The target is a bacterial helix-turn-helix domain-containing protein.

Target sequence: MFKGDSLKYIRTLHGMSRKELAEKIKVTEQMIWQYEVKNDMPDMKKVYDLSRILHVRTRFFFNEKTEYFYDKKIIQETIAFRSLNQSTSTKLLNKQHM

Starting binder: QLSEREEQVLLLRRILRELGAPDLVTPDTSSILIRVYPSDSGDPNKFTQEIIAYYEDGSVVVRRFEVEADQ

This is the structural model for those sequences.
Amino acid sequence: MFKGDSLKYIRTLHGMSRKELAEKIKVTEQMIWQYEVKNDMPDMKKVYDLSRILHVRTRFFFNEKTEYFYDKKIIQETIAFRSLNQSTSTKLLNKQHM
Amino acid sequence: QLSEREEQVLLLRRILRELGAPDLVTPDTSSILIRVYPSDSGDPNKFTQEIIAYYEDGSVVVRRFEVEADQ
Repeated sequence: MFKGDSLKYIRTLHGMSRKELAEKIKVTEQMIWQYEVKNDMPDMKKVYDLSRILHVRTRFFFNEKTEYFYDKKIIQETIAFRSLNQSTSTKLLNKQHM
Repeated sequence: QLSEREEQVLLLRRILRELGAPDLVTPDTSSILIRVYPSDSGDPNKFTQEIIAYYEDGSVVVRRFEVEADQ
């Protein structure tokens, strides 16, 4: 059923505290703890919100494995983003509105 | 607001940094597959993260990490 340890994993990977995630999906920090530790099932709207914010499919919270695939375009952008060029980083962020 | 692709770039960068594996991404890397599953140790705070890097010359590198989720 709902896999609270999967939620804990992906939240931590994003560098979010329970408090920060709770604020983003408009629940209490205690509710996040219940999801993660007690496997308490969030309502469907909250599951969708978690999926969007944490960049995983909703099935991630119910399946044993999750896979992320990054193609060549993402690889090349990751290399460019890692450079010390501040203008490159700004241009990458500005493209979010295209 | 970031595009979906820009969010993927930031997530990959964070994963590689957290796992100490930025060396897997070079100009010769063709793709990366990351798998996440619960640790075989039985510790609910630990996950196995498997990174499979595919390279242009056809070579494949697989690295596996134990990750502690609650720090």

All structures and binding effects here are model predictions, so experiments might show something different.

What happens if we mutate the binder's glutamine 8 to methionine and proline 44 to leucine?

Prediction: Binding is essentially unchanged. Met8 rests against target Tyr70 instead of Ile74, trading one hydrophobic neighbor for another, while position 44 only skims the target with either side chain. The starting design remains the parent.

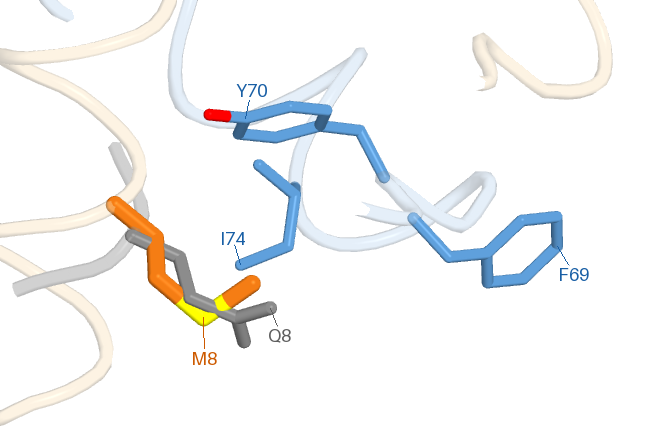
Glutamine 8 to methionine near target Phe69, Tyr70 and Ile74, with the old side chain gray, the new one orange and target residues blue. Here and below, any dashes link polar atoms that lie close in one sampled model; only those that persist from model to model count as bonds in the text.

How does a variant with isoleucine 34 to valine and glutamine 49 to isoleucine fare?

Prediction: It is expected to be a stronger binder. Val34 preserves the backbone hydrogen bond to target Tyr68 and the packing against Tyr68 and Tyr70. Ile49 gives up a hydrogen bond to target Tyr9 and just grazes Leu13, but binder Phe47 and Ala69 now reach target Thr12. The two mutations may let the sheet settle differently. This variant becomes the parent.

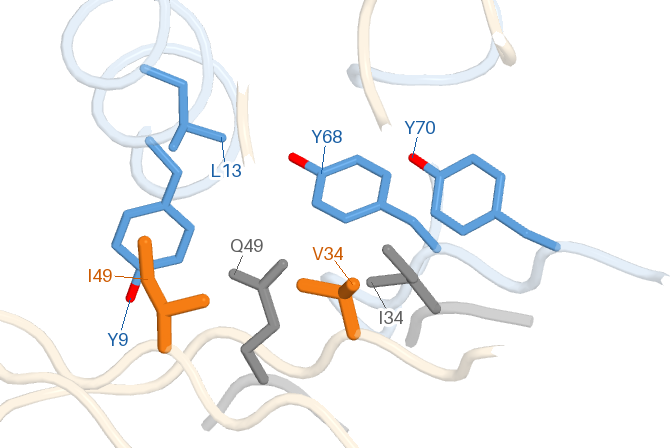
Isoleucine 34 to valine and glutamine 49 to isoleucine, with target Tyr9, Leu13, Tyr68 and Tyr70.

What about arginine 14 to tyrosine together with valine 34 to lysine?

Prediction: The modelled interaction gets weaker. Tyr14 still touches target His14 but leaves Leu13. Lys34 adds a hydrogen bond to target Tyr70 yet stops packing against Tyr68, and a charge may sit poorly between these aromatic rings. The parent stays.

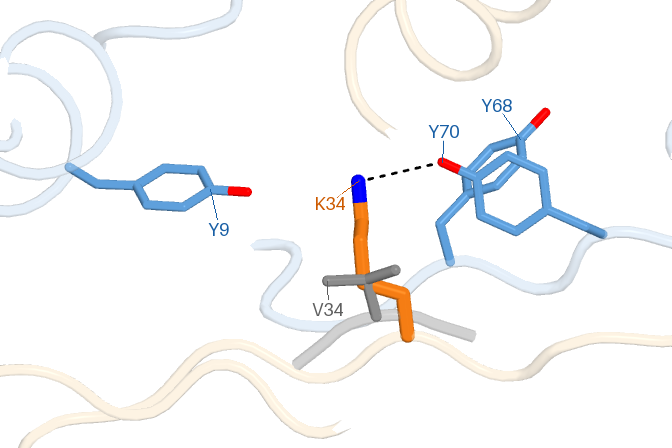
Valine 34 to lysine, with target Tyr9, Tyr68 and Tyr70.

Suppose we change valine 36 to isoleucine, tyrosine 37 to glutamate and asparagine 45 to serine?

Prediction: Binding is greatly improved, and the binder shifts its pose. Ile36 keeps its backbone bond to target Thr66 and its contact with Tyr9, and now reaches Phe60, plausibly filling that hydrophobic patch better. Glu37 lies against the oppositely charged target Lys65, while Ser45 has little contact. No single mutation can take the credit, and all three pass into the new parent.

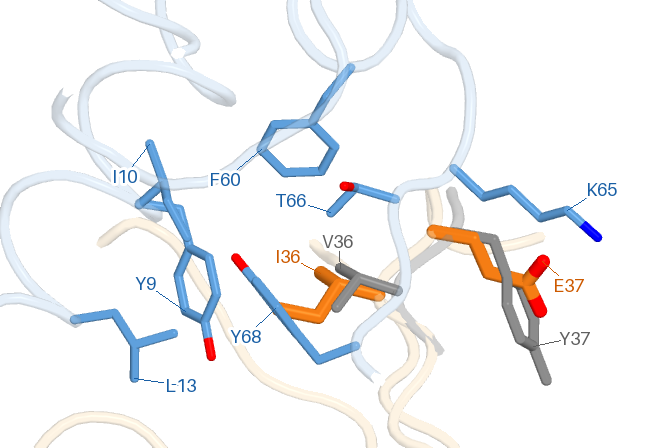
Valine 36 to isoleucine and tyrosine 37 to glutamate, with the old binder overlaid on the new pose, near target Tyr9, Phe60, Lys65 and Thr66.

Where do leucine 11 to methionine, isoleucine 36 to leucine and aspartate 70 to methionine take us?

Prediction: This is expected to be a much weaker binder. Met11 loses target Leu13, and Leu36 keeps Phe60 but loses Tyr9, suggesting that shape matters as well as hydrophobicity. Met70 picks up target Thr12, but the salt bridge from binder Arg5 to target Glu77 disappears. We keep the parent.

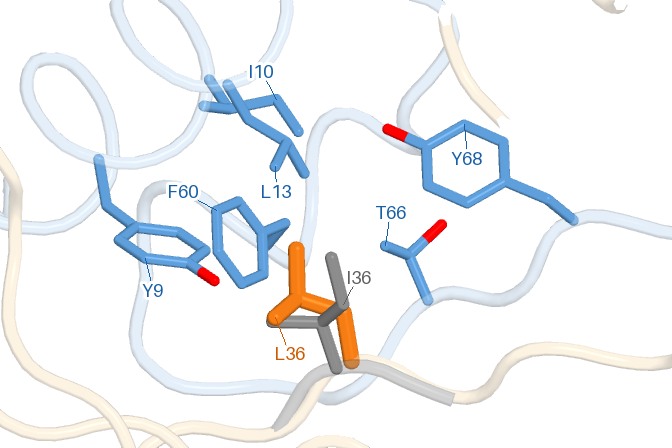
Isoleucine 36 to leucine, with target Tyr9, Leu13, Phe60 and Thr66.

And if the mutations are arginine 13 to phenylalanine and isoleucine 36 to serine?

Prediction: The effect is strongly negative. Phe13 adds target Arg82 to the existing Phe81 contact, but Ser36 lets go of target Tyr9, and binder Leu11 loses target His14 and Tyr68. Small, polar serine probably leaves the aromatic patch underfilled. Neither mutation is kept.

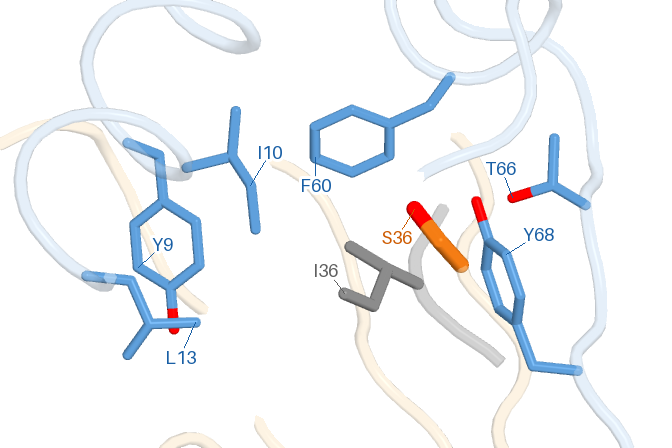
Isoleucine 36 to serine, with target Tyr9, Leu13, Phe60 and Thr66.

In the loop after the binder's helix, what do proline 22 to methionine and valine 25 to glutamate do?

Prediction: They are expected to hurt. Glu25 forms a salt bridge with target Arg82, but both positions lose their backbone hydrogen bonds to that residue, and position 25 leaves target Ile75. Removing proline may also loosen the loop. The parent stands.

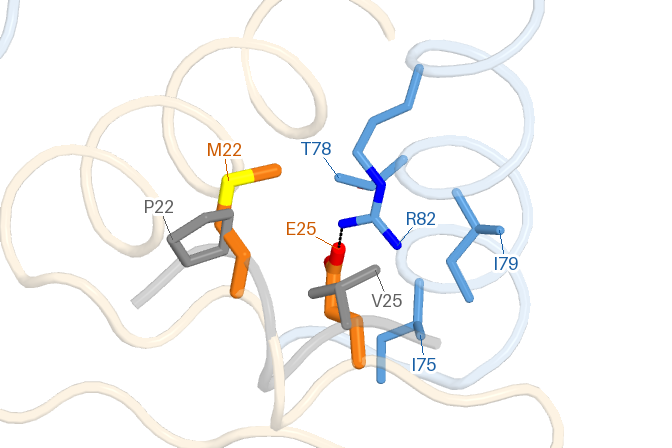
Valine 25 to glutamate and proline 22 to methionine, with target Ile75, Thr78, Ile79 and Arg82.

What follows from valine 67 to leucine and glutamate 68 to valine, at the end of the binder's last strand?

Prediction: Binding is sharply reduced. Leu67 lies against target Tyr9 as valine did, and position 68 still only brushes it. Binder Phe47 loses target Lys3, but the contacts hardly explain so large a drop. Both mutations are discarded.

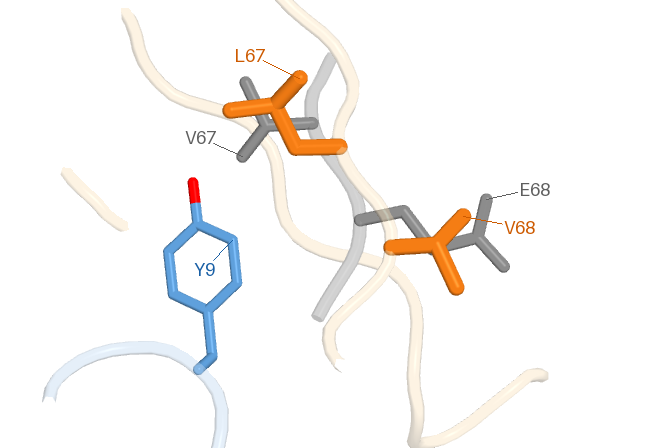
Valine 67 to leucine and glutamate 68 to valine, beside target Tyr9.

How does the interface respond to isoleucine 49 to phenylalanine and glutamine 71 to tryptophan?

Prediction: The modelled interaction gets much weaker. Phe49 touches target Leu13 as well as Tyr9, and the previously unengaged position 71 now meets target Lys8. However, binder Ile36 loses target Tyr9, so the added bulk may disturb existing packing. The parent is retained.

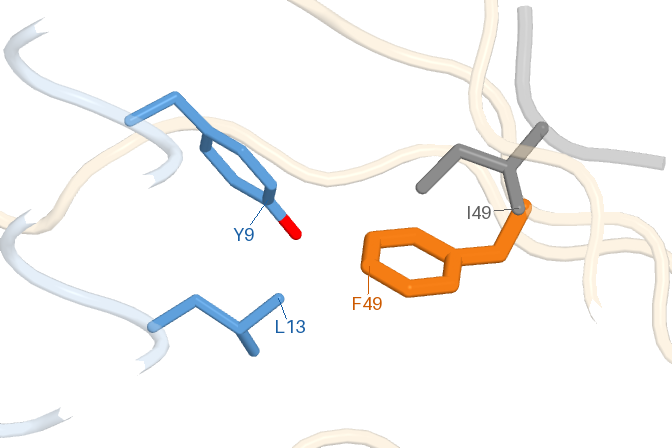
Isoleucine 49 to phenylalanine, with target Tyr9 and Leu13.

What would you expect from leucine 12 to histidine with valine 67 to arginine?

Prediction: Binding stays about the same. His12 swaps target Thr78 for Ile74 and adds a backbone hydrogen bond to Tyr70. Arg67 still lies against target Tyr9, presumably using its hydrocarbon stem. Gains and losses along the binder's helix seem to cancel, and we stay with the parent.

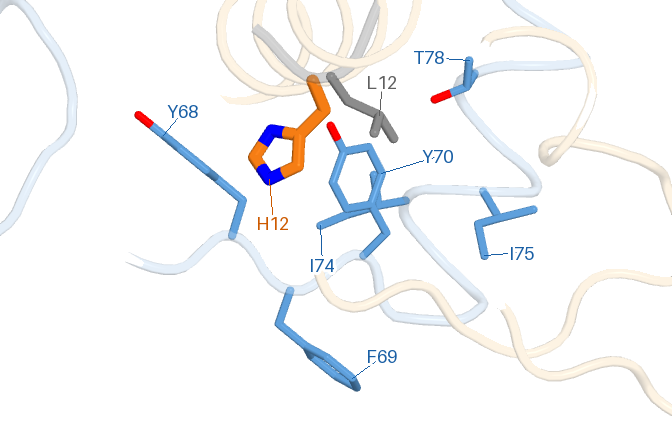
Leucine 12 to histidine, with target Tyr70, Ile74 and Thr78.

What if we make glutamate 18 to leucine and glutamate 37 to aspartate?

Prediction: The result is expected to be a far weaker binder. Leu18 settles against target Leu13, but binder Leu11 loses that contact, and binder Phe47 leaves target Lys3 and Phe60. Asp37 keeps the negative charge yet no longer reaches target Lys65, perhaps because it is shorter. The parent carries on.

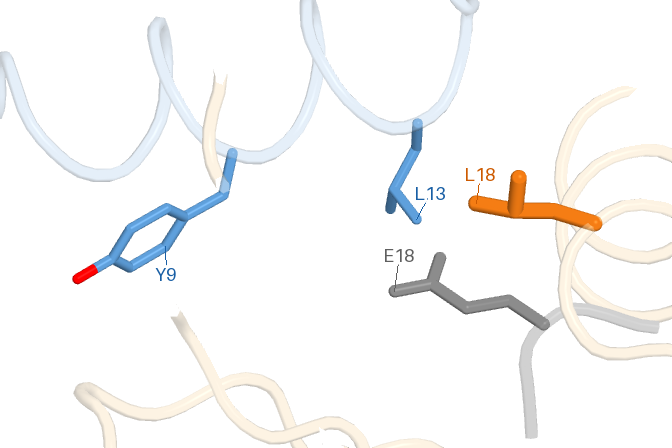
Glutamate 18 to leucine, with target Tyr9 and Leu13.

How about leucine 11 to tyrosine plus phenylalanine 47 to glutamine?

Prediction: The effect is heavily negative, and the pose shifts. In the parent, Leu11 covers target Leu13, His14 and Tyr68, while Phe47 nestles among target Lys3, Asp5, Ser6, Tyr9 and Phe60. The replacements abandon all of these, lying instead near target Gln96 and Asn94. One or both original residues likely anchor the pose, and both stay.

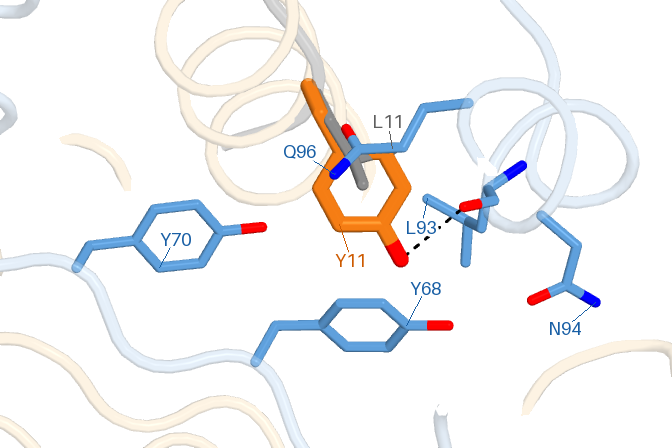
Leucine 11 to tyrosine, with the old binder overlaid on the new pose, and target Tyr68, Tyr70, Asn94 and Gln96.

What comes of valine 9 to leucine, serine 30 to threonine and isoleucine 36 to valine?

Prediction: Binding is greatly reduced, although each mutated position keeps its partners. Elsewhere, binder Arg5, Gln8 and Val25 lose target Ile74, Tyr70 and Ile75, respectively. Leu9 may nudge the helix, or Val36 may fill its patch less fully; this variant cannot separate those explanations. We leave the parent as it is.

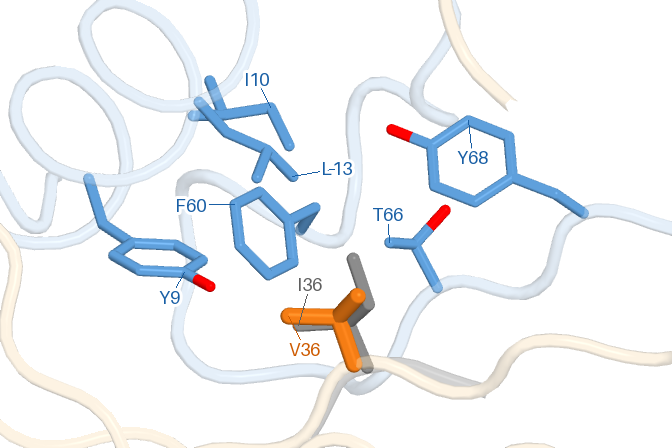
Isoleucine 36 to valine, with target Tyr9, Phe60 and Thr66.

Now take glutamine 8 to tyrosine, serine 45 to glutamate and valine 67 to tryptophan: what happens?

Prediction: Together they are expected to hurt badly. Tyr8 adds target Tyr68 and a hydrogen bond to the Phe69 backbone, and Trp67 reaches target Leu13. But Glu45 brings negative charge close to target Asp5, and binder Val9 and Pro27 lose target Ile74 and Ile79. Repulsion and crowding may both contribute. None is adopted.

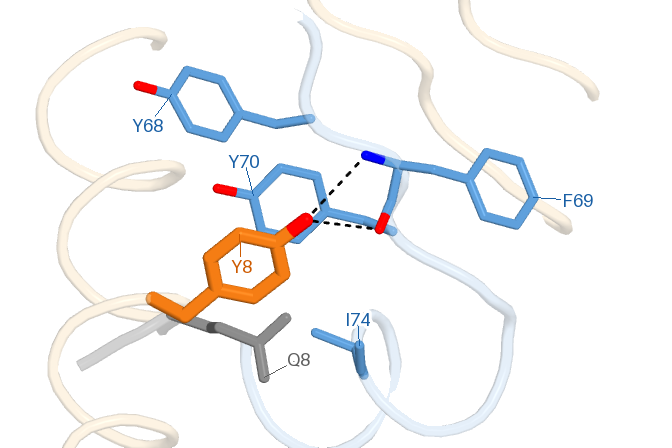
Glutamine 8 to tyrosine, with target Tyr68, Phe69, Tyr70 and Ile74.

What is the effect of glutamate 6 to glutamine and arginine 35 to glutamate?

Prediction: Binding is improved. Arg35 made a salt bridge with target Glu67 but sat near the like-charged Lys65. Glu35 pairs with that lysine instead, probably relieving repulsion. Position 6 has no lasting target contact either way, though its lost charge could matter. This is our new parent.

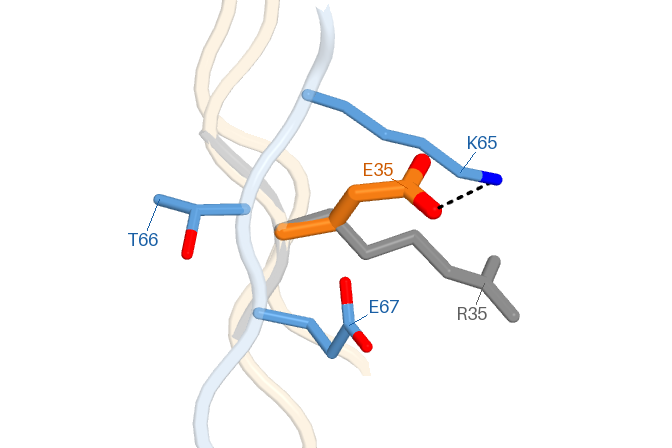
Arginine 35 to glutamate, with target Lys65, Thr66 and Glu67.

Within the binder's helix, how do leucine 10 to isoleucine and arginine 14 to tyrosine play out?

Prediction: The modelled interaction gets far weaker. Ile10 loses target Phe81, and its branching near the backbone suits a helix less well. Tyr14 gains target Gly15 but forfeits arginine's hydrogen bond to the Leu13 backbone. The parent keeps its place.

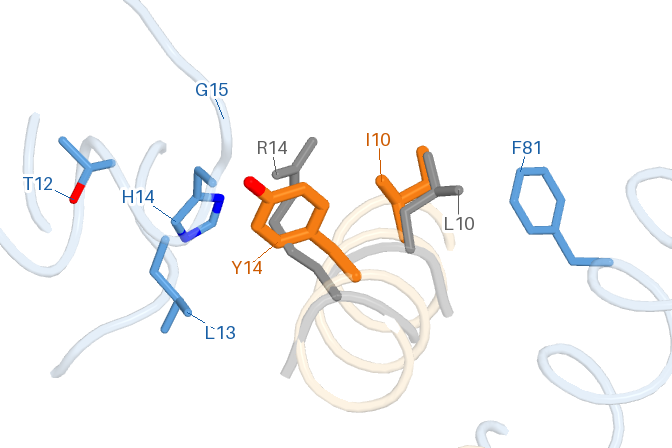
Arginine 14 to tyrosine and leucine 10 to isoleucine, with target Leu13, His14, Gly15 and Phe81.

And what of glutamate 7 to arginine with glutamate 35 to tyrosine?

Prediction: The effect is positive. Tyr35 gives up the salt bridge and lies against both target Lys65 and Glu67; a neutral ring may cover their stems while repelling neither. Arg7 loses the hydrogen bond to target His55, so its contacts offer no reason for the gain. Both mutations are carried forward.

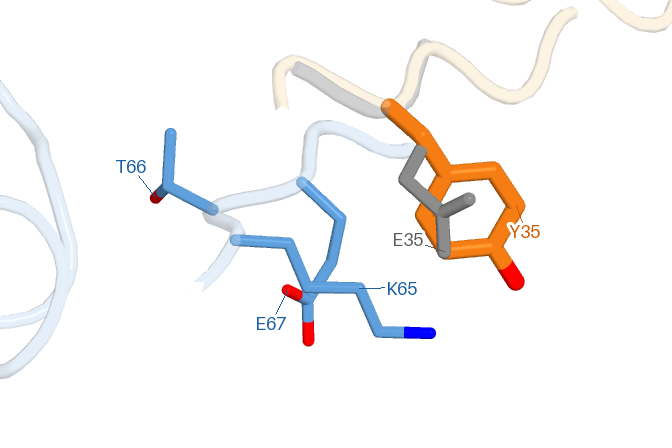
Glutamate 35 to tyrosine, with target Lys65, Thr66 and Glu67.

That last variant is the best overall, and is expected to be a much stronger binder than the start, in a confidently predicted complex. It carries Gln6, Arg7, Val34, Tyr35, Ile36, Glu37, Ser45 and Ile49.

Final binder: QLSERQRQVLLLRRILRELGAPDLVTPDTSSILVYIEPSDSGDPSKFTIEIIAYYEDGSVVVRRFEVEADQ

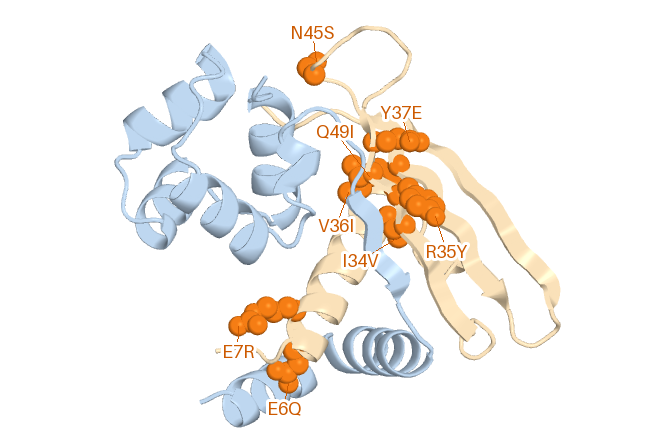
The final complex, with the target pale blue, the binder pale orange and side chains that differ from the start as orange spheres.

So what does this target want? The predictions favor a binder strand, residues 30 to 36, that pairs backbone to backbone with target Thr66, Tyr68, Tyr70 and Lys72. Its hydrophobic face carries Ile32, compact Val34 and Ile36, the last sharing target Tyr9 and Phe60 with binder Phe47. On the other face, they favor tyrosine or glutamate over arginine at 35, and glutamate at 37, beside target Lys65.

On the binder's helix, they favor Val9 and Leu10 near target Phe81, with Leu11 and Arg14 at target Leu13 and His14. In the following loop, hydrophobic Val25 covers target Ile75 and Ile79.

Because mutations came in groups, the warnings are inferences: avoid charge at binder positions 25 and 34, negative charge near target Asp5, polar replacements for Phe47, and large rings that add contacts while displacing existing ones.